Reading a minibinder's interface with an adenine methyltransferase

An arginine stands in a loop of the target, followed directly by a proline and a tyrosine. Around it lie a pair of neighboring leucines, a histidine and several acidic side chains. The target is an adenine methyltransferase from Porticoccus sp., possibly a single domain of it, and the binder is an 83-residue miniprotein that meets this surface mainly with a helix.

Target sequence: MSRTDWETPQDFFDELDKEFHFRLDVCANDDNAKCNNYITEKLNGLTREWTDRFDLLNSCWMNPPYDRSIGLWMKKAYEESQKGNTVVCLIQGRSTDTKWWHNYVMKSSEIRFIKNRLHFGMDGKFSRANISSVVVIFRPYCKGYPTLSSIDTKGKELRERR

Starting binder: MKIRFSSRDGKYEYELEIDEERGEVIAYLRRDGELLARIRVRNDEGGELEVEVELFVPESREIRLAARYAKDVAIRAFFRFLR

Modelled complex:
Amino acid sequence: MSRTDWETPQDFFDELDKEFHFRLDVCANDDNAKCNNYITEKLNGLTREWTDRFDLLNSCWMNPPYDRSIGLWMKKAYEESQKGNTVVCLIQGRSTDTKWWHNYVMKSSEIRFIKNRLHFGMDGKFSRANISSVVVIFRPYCKGYPTLSSIDTKGKELRERR
Amino acid sequence: MKIRFSSRDGKYEYELEIDEERGEVIAYLRRDGELLARIRVRNDEGGELEVEVELFVPESREIRLAARYAKDVAIRAFFRFLR
């Protein structure tokens, strides 16, 4: 049971899930979805409604493609938050100089910087990420600048208060 | 109007009071019947969103995170029902 040297995206996801109670994975496939409800690449989450107007508890998980479309995903996440959705995004901790970083990420509620590298499981194999990762949290109707904090690769705060 | 629900693990109970006359939402966070936090969402005198969070127990990370979740739900309810 115990895996003292094991670090996986699942453990990381589970820690955030305790906090946010995710109901929708907006960018997944049948093999990697983190929620029972998910939007596949074929359905294209960019064109779908993520907010259920009748579910006050809706929170979304987003691990988008790390390619040239990332700005579109961050725009969509922000827009969904302005409709009352909570969107928690796992993205690379780079590209802070881009328009999409400043137009959307800097309008989020929180940015949590992950110390060390996540190990992603893919097809049963675990690979250390080549790039650092951050969590960007868009809370319902968020405005202003995000708060900043640090977490470990299991999603836990690094600088706990007394 | 009152809305009640529980966290997915059943550990926390949430109650929202949506008051159209006062134009506010009050959310109560409880665990095993004990009131842990109260969140009030309303517009202030200048029309800006005002959110007040009051804890009735010593803060822990778990309680802080649950209260933040309750705050998010209360804000969503405010915009959905009271604008």

Every structure and outcome here is computed, so each verdict on binding is a prediction, not a measurement. Each trial edits the incumbent, the best design so far, and is compared with it. Edited residues are always the binder's.

The first trial is L65V/R76K/A77L/R80A, all in the helix. L65 rests on the target's E19 and A77 on its L56, while R76 hydrogen-bonds to the target backbone at D55, L56, N58 and G84, and R80 at R53. What does this set do to the predicted strength of the complex? It weakens it. The model cannot place the variant reliably, so there are no contacts to read and no single edit to blame.

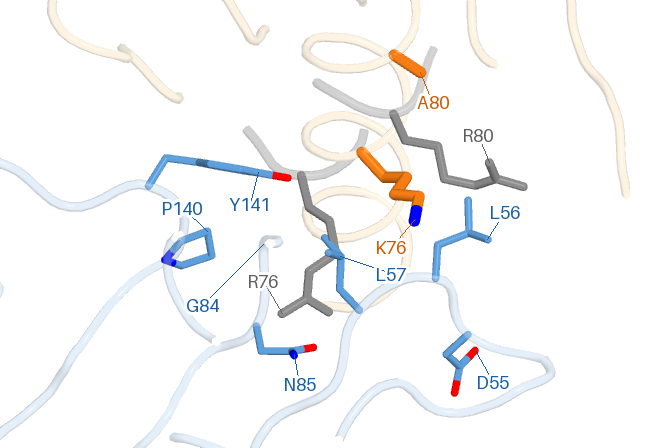
R76K and R80A near target residues D55, L56 and G84, with old side chains gray, new ones orange and the target's residues blue. Dashes in these pictures mark polar contacts in a single prediction; only those that persist from model to model count as bonds in the text.

R76K/A77V revisits the helix arginine that grips the target backbone and the alanine beside target L56. Is predicted binding impaired? No, it is about the same, and the incumbent stays. K76 keeps the backbone bond to D55 and adds a hydrogen bond to target N85, while V77 only grazes L56. The arginine's full network appears dispensable.

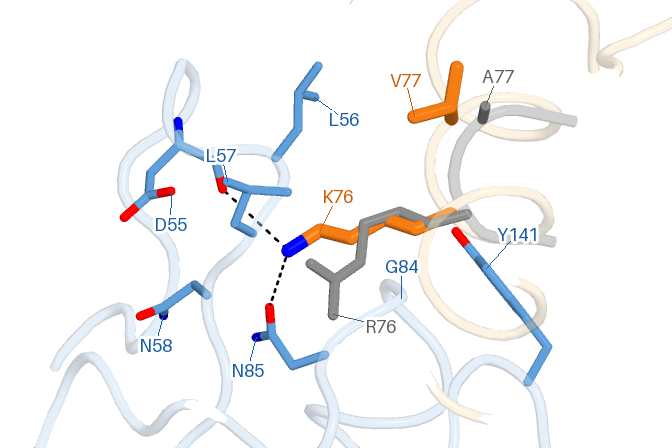
R76K and A77V beside target residues D55, L56, G84 and N85.

In F5I/R61K/D72F/F79L, the strand residue F5 starts against target L57. In the helix, R61 forms salt bridges with target E15 and E157, D72 pairs with R139 and leans on P140, and F79 meets Y141. Is the binder expected to bind better? No, far worse, and no dependable pose emerges. Removing the charge opposite R139 is a plausible cause, though the edits are not separated.

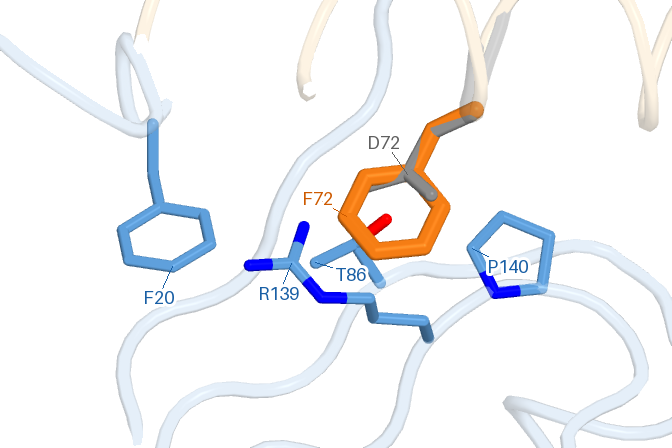
D72F near target R139 and P140, with the variant laid onto the earlier design's pose.

D72E alone lengthens the acid that pairs with target R139 by one methylene. What does so small an edit do to predicted affinity? It reduces it sharply, leaving the binder's placement uncertain. Since the charge is unchanged, the likely lesson is geometric: aspartate fits against R139 and P140 in a way that glutamate does not.

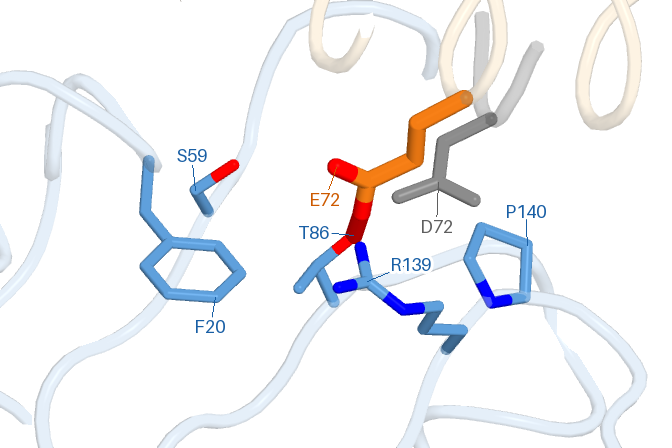
D72E beside target R139 and P140.

Next comes R8K/L65T. From a binder loop, R8 forms a salt bridge with target D17, lies against H21 and bonds to the backbone of F22; L65 touches E19. Does the pair raise, lower or preserve modeled binding? It preserves it, and the incumbent is unchanged. Lysine reproduces the arginine's contacts and threonine still meets E19. The salt bridges from R61 to target E15 and from R64 to E157 disappear at no evident net cost.

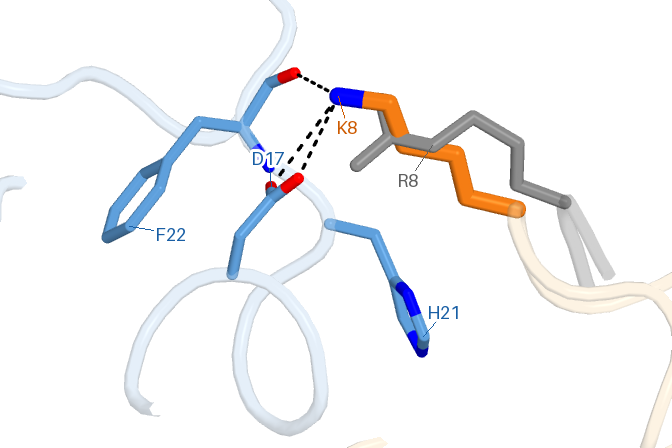
R8K with target D17, H21 and F22.

D72S/F79T puts small hydroxyl side chains in place of the aspartate at target R139 and the ring at Y141. Is the predicted effect beneficial, detrimental or neutral? Strongly detrimental, with no trustworthy pose. Serine is short but uncharged, which suggests that shortness is not enough at 72, although F79T may share the blame.

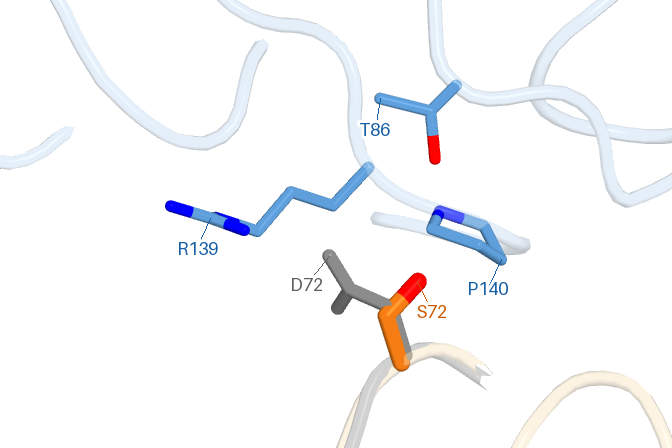
D72S near target R139 and P140, with the variant laid onto the earlier design's pose.

R64V/L65A/D72E/A77R changes helix residues that meet target E157, E19, R139 and L56, respectively. What happens to the strength of the modeled complex? It falls a long way, and the pose is unresolved. D72E does this much by itself, so the trial says little about the other edits, except that they do not rescue it.

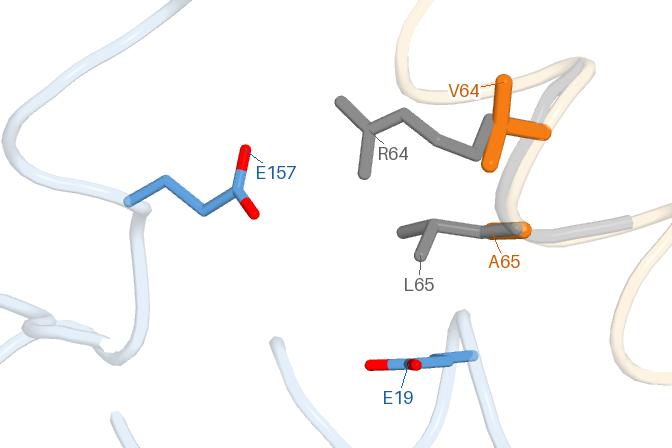
R64V and L65A near target E19 and E157, with the variant laid onto the earlier design's pose.

F5M/R8M puts methionine in place of the ring on target L57 and the arginine at D17, H21 and F22. Does predicted binding suffer? No, it holds about level, and the edits are not kept. M5 reaches both L56 and L57, and binder Y14 and Y69 gain contacts with L57. M8 gives up the polar bonds but lies along H21 and R23, while R80 leaves target R53. Gains around the leucines may offset the losses.

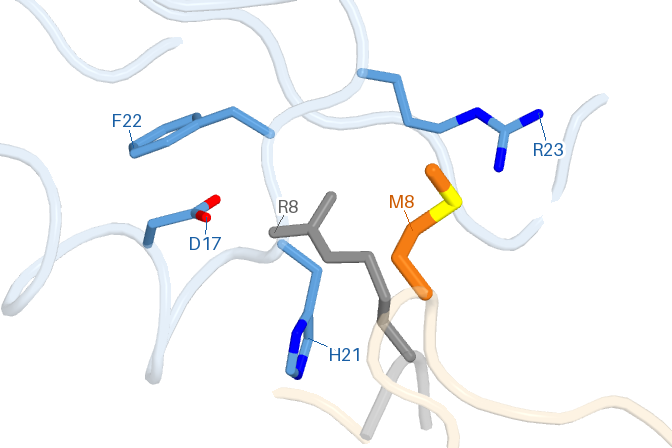
R8M among target D17, H21, F22 and R23.

With F5I/Y69I/D72Q/I75F, the residues replaced are F5 on target L57, Y69 on H21, D72 at R139, and I75, which brushes P140 and Y141. Does the model favor this binder? No, it predicts much poorer binding and settles on no clear pose. The edits are confounded, but the result fits the other replacements of D72: glutamine is both longer and uncharged.

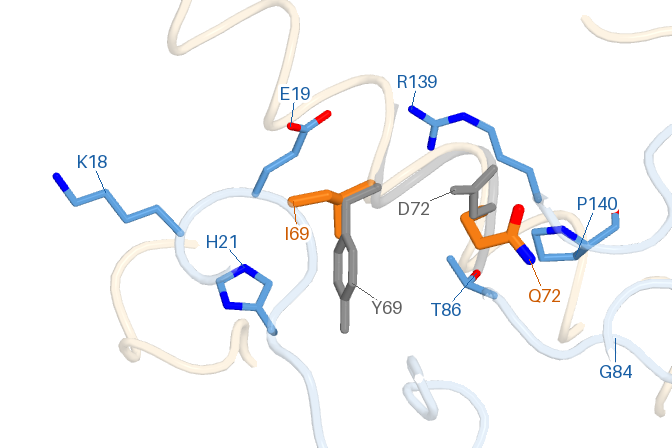
D72Q and Y69I near target H21, R139 and P140, with the variant laid onto the earlier design's pose.

L65Y swaps the helix leucine on target E19 for a larger ring bearing a hydroxyl. What does that do to expected affinity? It raises it, and this design becomes the incumbent. Y65 spreads across E15, K18 and E19 and hydrogen-bonds to E15. Binder R68 gains salt bridges with E19 and E157, while R61 trades its own for contact with K156. This charged patch probably suits a side chain that can both cover it and donate a hydrogen bond.

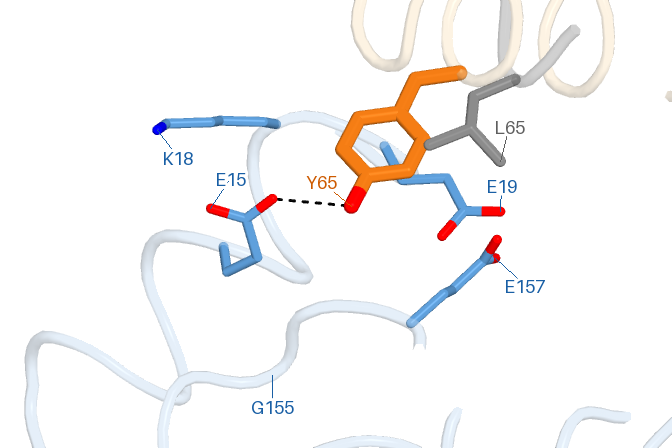
L65Y against target E15, K18 and E19.

R64F/Y65W alters the arginine paired with target E157 and the tyrosine bonded to E15. Does modeled binding rise, fall or hold? It falls. F64 finds no lasting partner, and W65 covers K18 and E19 without the hydrogen bond. Binder R68 also exchanges E157 for target E110. Either edit could be responsible, since each gives up a polar link to a glutamate.

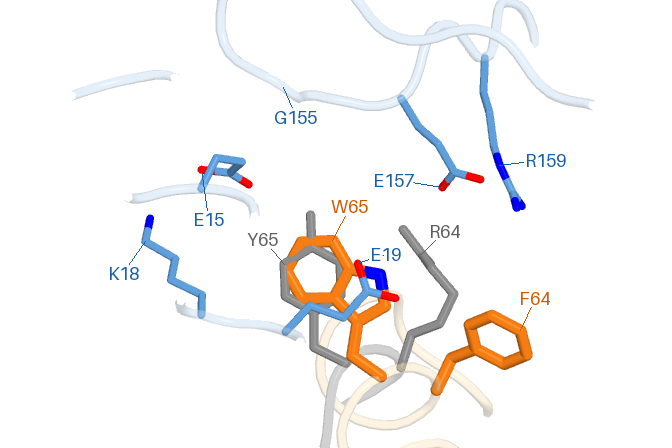
Y65W and R64F near target E15, K18, E19 and E157.

R61W replaces a helix arginine that now lies against target K156, a like charge. Is the edit predicted to help, hurt or make no difference? It hurts. W61 settles on E157, but Y65 loses its bond to E15 and its contact with K18, and R68 loses E19. The bulky ring seems to disturb its neighbors, outweighing any relief from charge repulsion.

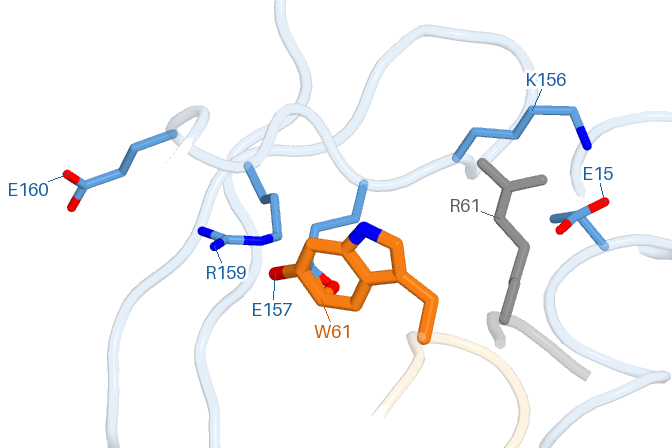
R61W near target E15, K156 and E157.

In the incumbent, R76 bonds to target T86 and the backbone of L56, N58 and G84, and F79 sits on Y141. What does R76V/F79H do to the predicted strength of the complex? It strengthens it, and both edits are carried forward. V76 nestles against G84 and P140, and H79 keeps Y141. Binder V73 now meets L56 and L57, and R61 regains E15, though F5 and Y69 lose links to L57. A compact side chain at 76 may let the helix seat better, but neither edit is tested alone.

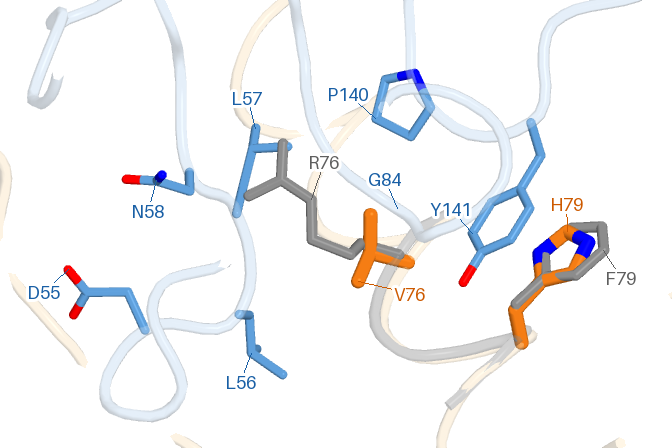
R76V and F79H near target G84, P140 and Y141.

L16M/E48I/R61F/R68I touches two strands and the helix. L16 only skims target L56, while the others form salt bridges: E48 with K143, R61 with E15, and R68 with E19 and E157. Is modeled binding impaired? Yes, severely. All those bridges go: I48 scarcely reaches K143, F61 lies on E157 and I68 on R139, while M16 still skims L56. Y65 again loses E15. Nonpolar contact is probably a poor substitute for charge pairing here.

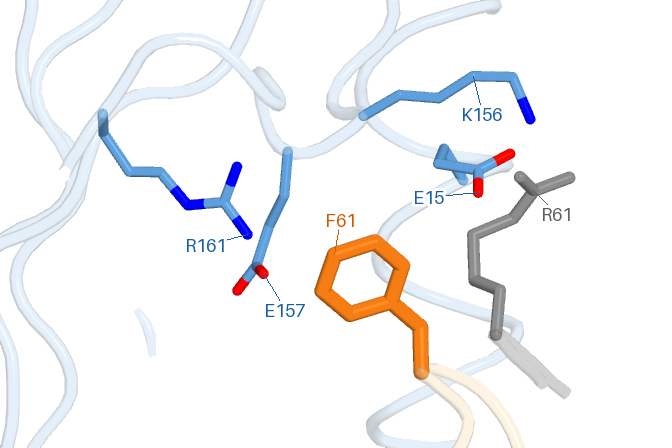
R61F near target E15, K156 and E157.

R8K/K11E/Y65Q/K71Q changes the loop arginine at target D17 and H21, the tyrosine at E15, K18 and E19, and two lysines with no regular target partner. Is the binder predicted to bind better? Yes, and it takes over as incumbent. K8 keeps D17 and H21 and bonds to the F22 backbone. Q65 hydrogen-bonds to E19, which R68 releases, while E11 and Q71 stay clear of the target. Position 65 evidently need not be aromatic. The lower net positive charge might help near the target's basic residues, but the contacts do not single out a cause.

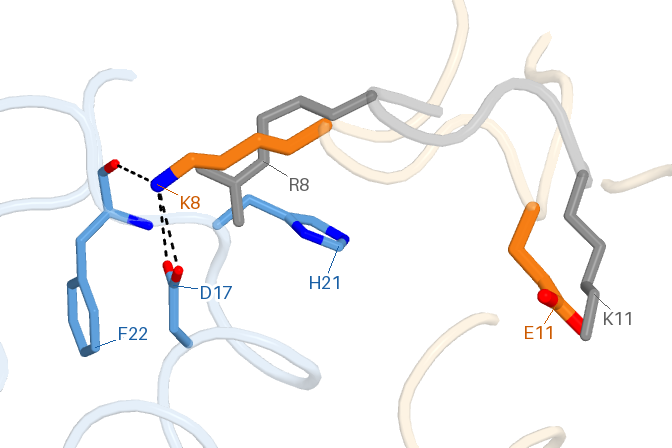
R8K and K11E, shown with target D17, H21 and F22.

D9T edits a loop aspartate that has no consistent contact with the target. What does it do to predicted affinity? It reduces it. T9 gains a contact with target H21, but neighboring K8 loses D17, H21 and F22 altogether. The aspartate may hold the loop in the shape that presents K8, a reminder that a residue can matter without touching the target.

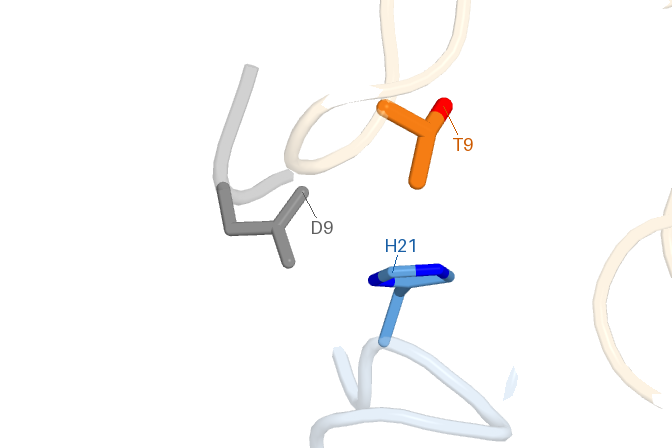
D9T beside target H21, with the old binder laid onto the new pose.

F5K/A77K replaces a strand ring that by now makes no lasting contact and a helix alanine that just reaches target L56. Does the pair raise, lower or preserve expected binding? It raises it, giving a new incumbent. K5 lies along D55 and L56 and forms a salt bridge with D55, while K77 bonds to the D55 backbone. Binder Y14 gains L56 and Y69 gains F20, as R80 lets go of L56. Lysine plausibly suits this spot by offering carbon to the leucine and charge to the aspartate, though the credit cannot be divided.

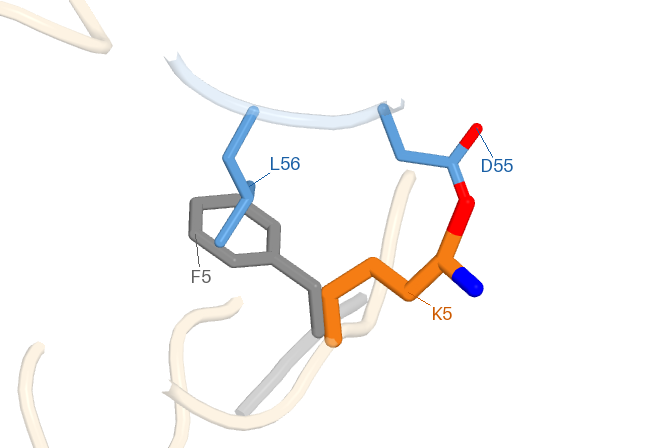
F5K beside target D55 and L56.

K5F/S7F/D9T/V73Y changes the lysine paired with target D55, two loop residues at H21 (S7 in contact, D9 only marginally) and the helix valine on L56 and L57. Is the predicted effect favorable, unfavorable or neutral? Unfavorable. Y73 keeps the leucines and bonds to the D55 backbone, but neither phenylalanine engages the target. T9 meets H21 and K8 again loses its partners. The missing lysine contacts likely outweigh what the tyrosine adds.

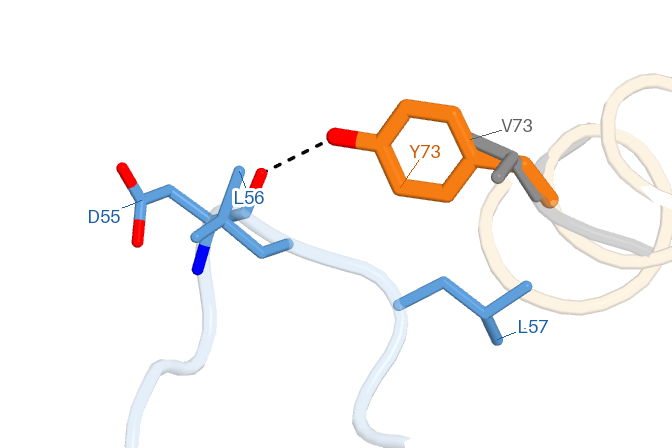
V73Y against target D55, L56 and L57.

The best design overall is the one that follows F5K/A77K. It carries F5K/R8K/K11E/L65Q/K71Q/R76V/A77K/F79H relative to the start, and is predicted to bind far better, with a confidently modeled interface.

Final binder: MKIRKSSKDGEYEYELEIDEERGEVIAYLRRDGELLARIRVRNDEGGELEVEVELFVPESREIRQAARYAQDVAIVKFHRFLR

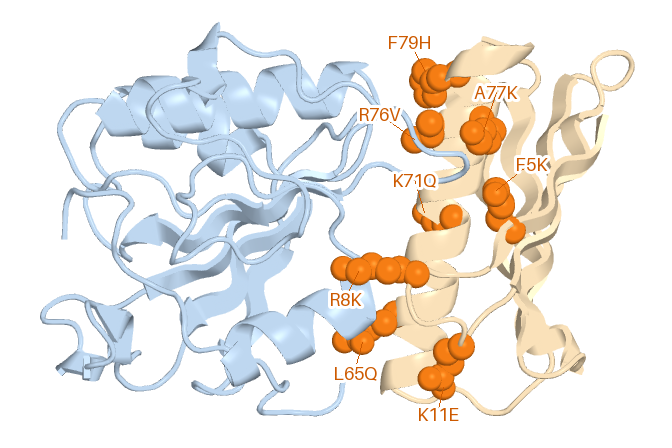
The final complex, with the target pale blue, the binder pale orange and the side chains that differ from the start as orange spheres.

The predictions favor, above all, aspartate at binder position 72, against target R139 and P140. Every variant that replaces it fares far worse, even with glutamate as the only edit. Nearby they favor a compact valine at 76 against G84 and P140, together with histidine at 79 on Y141. At the target's leucines, L56 and L57, they favor nonpolar contact from binder Y14, Y69 and V73, flanked by lysines at 5 and 77 that reach D55.

Toward the target's glutamates, the models prefer a hydrogen-bond donor at 65, glutamine or tyrosine, with arginines kept at 61, 64 and 68. Across the site, E48 supplies an acid for target K143. In the binder loop, lysine or arginine at 8 serves target D17 and H21, apparently supported by D9. The edits to avoid, by these predictions, are replacing D72, putting threonine at 9, placing a bulky ring at 61, and trading the charged side chains along the helix for nonpolar ones.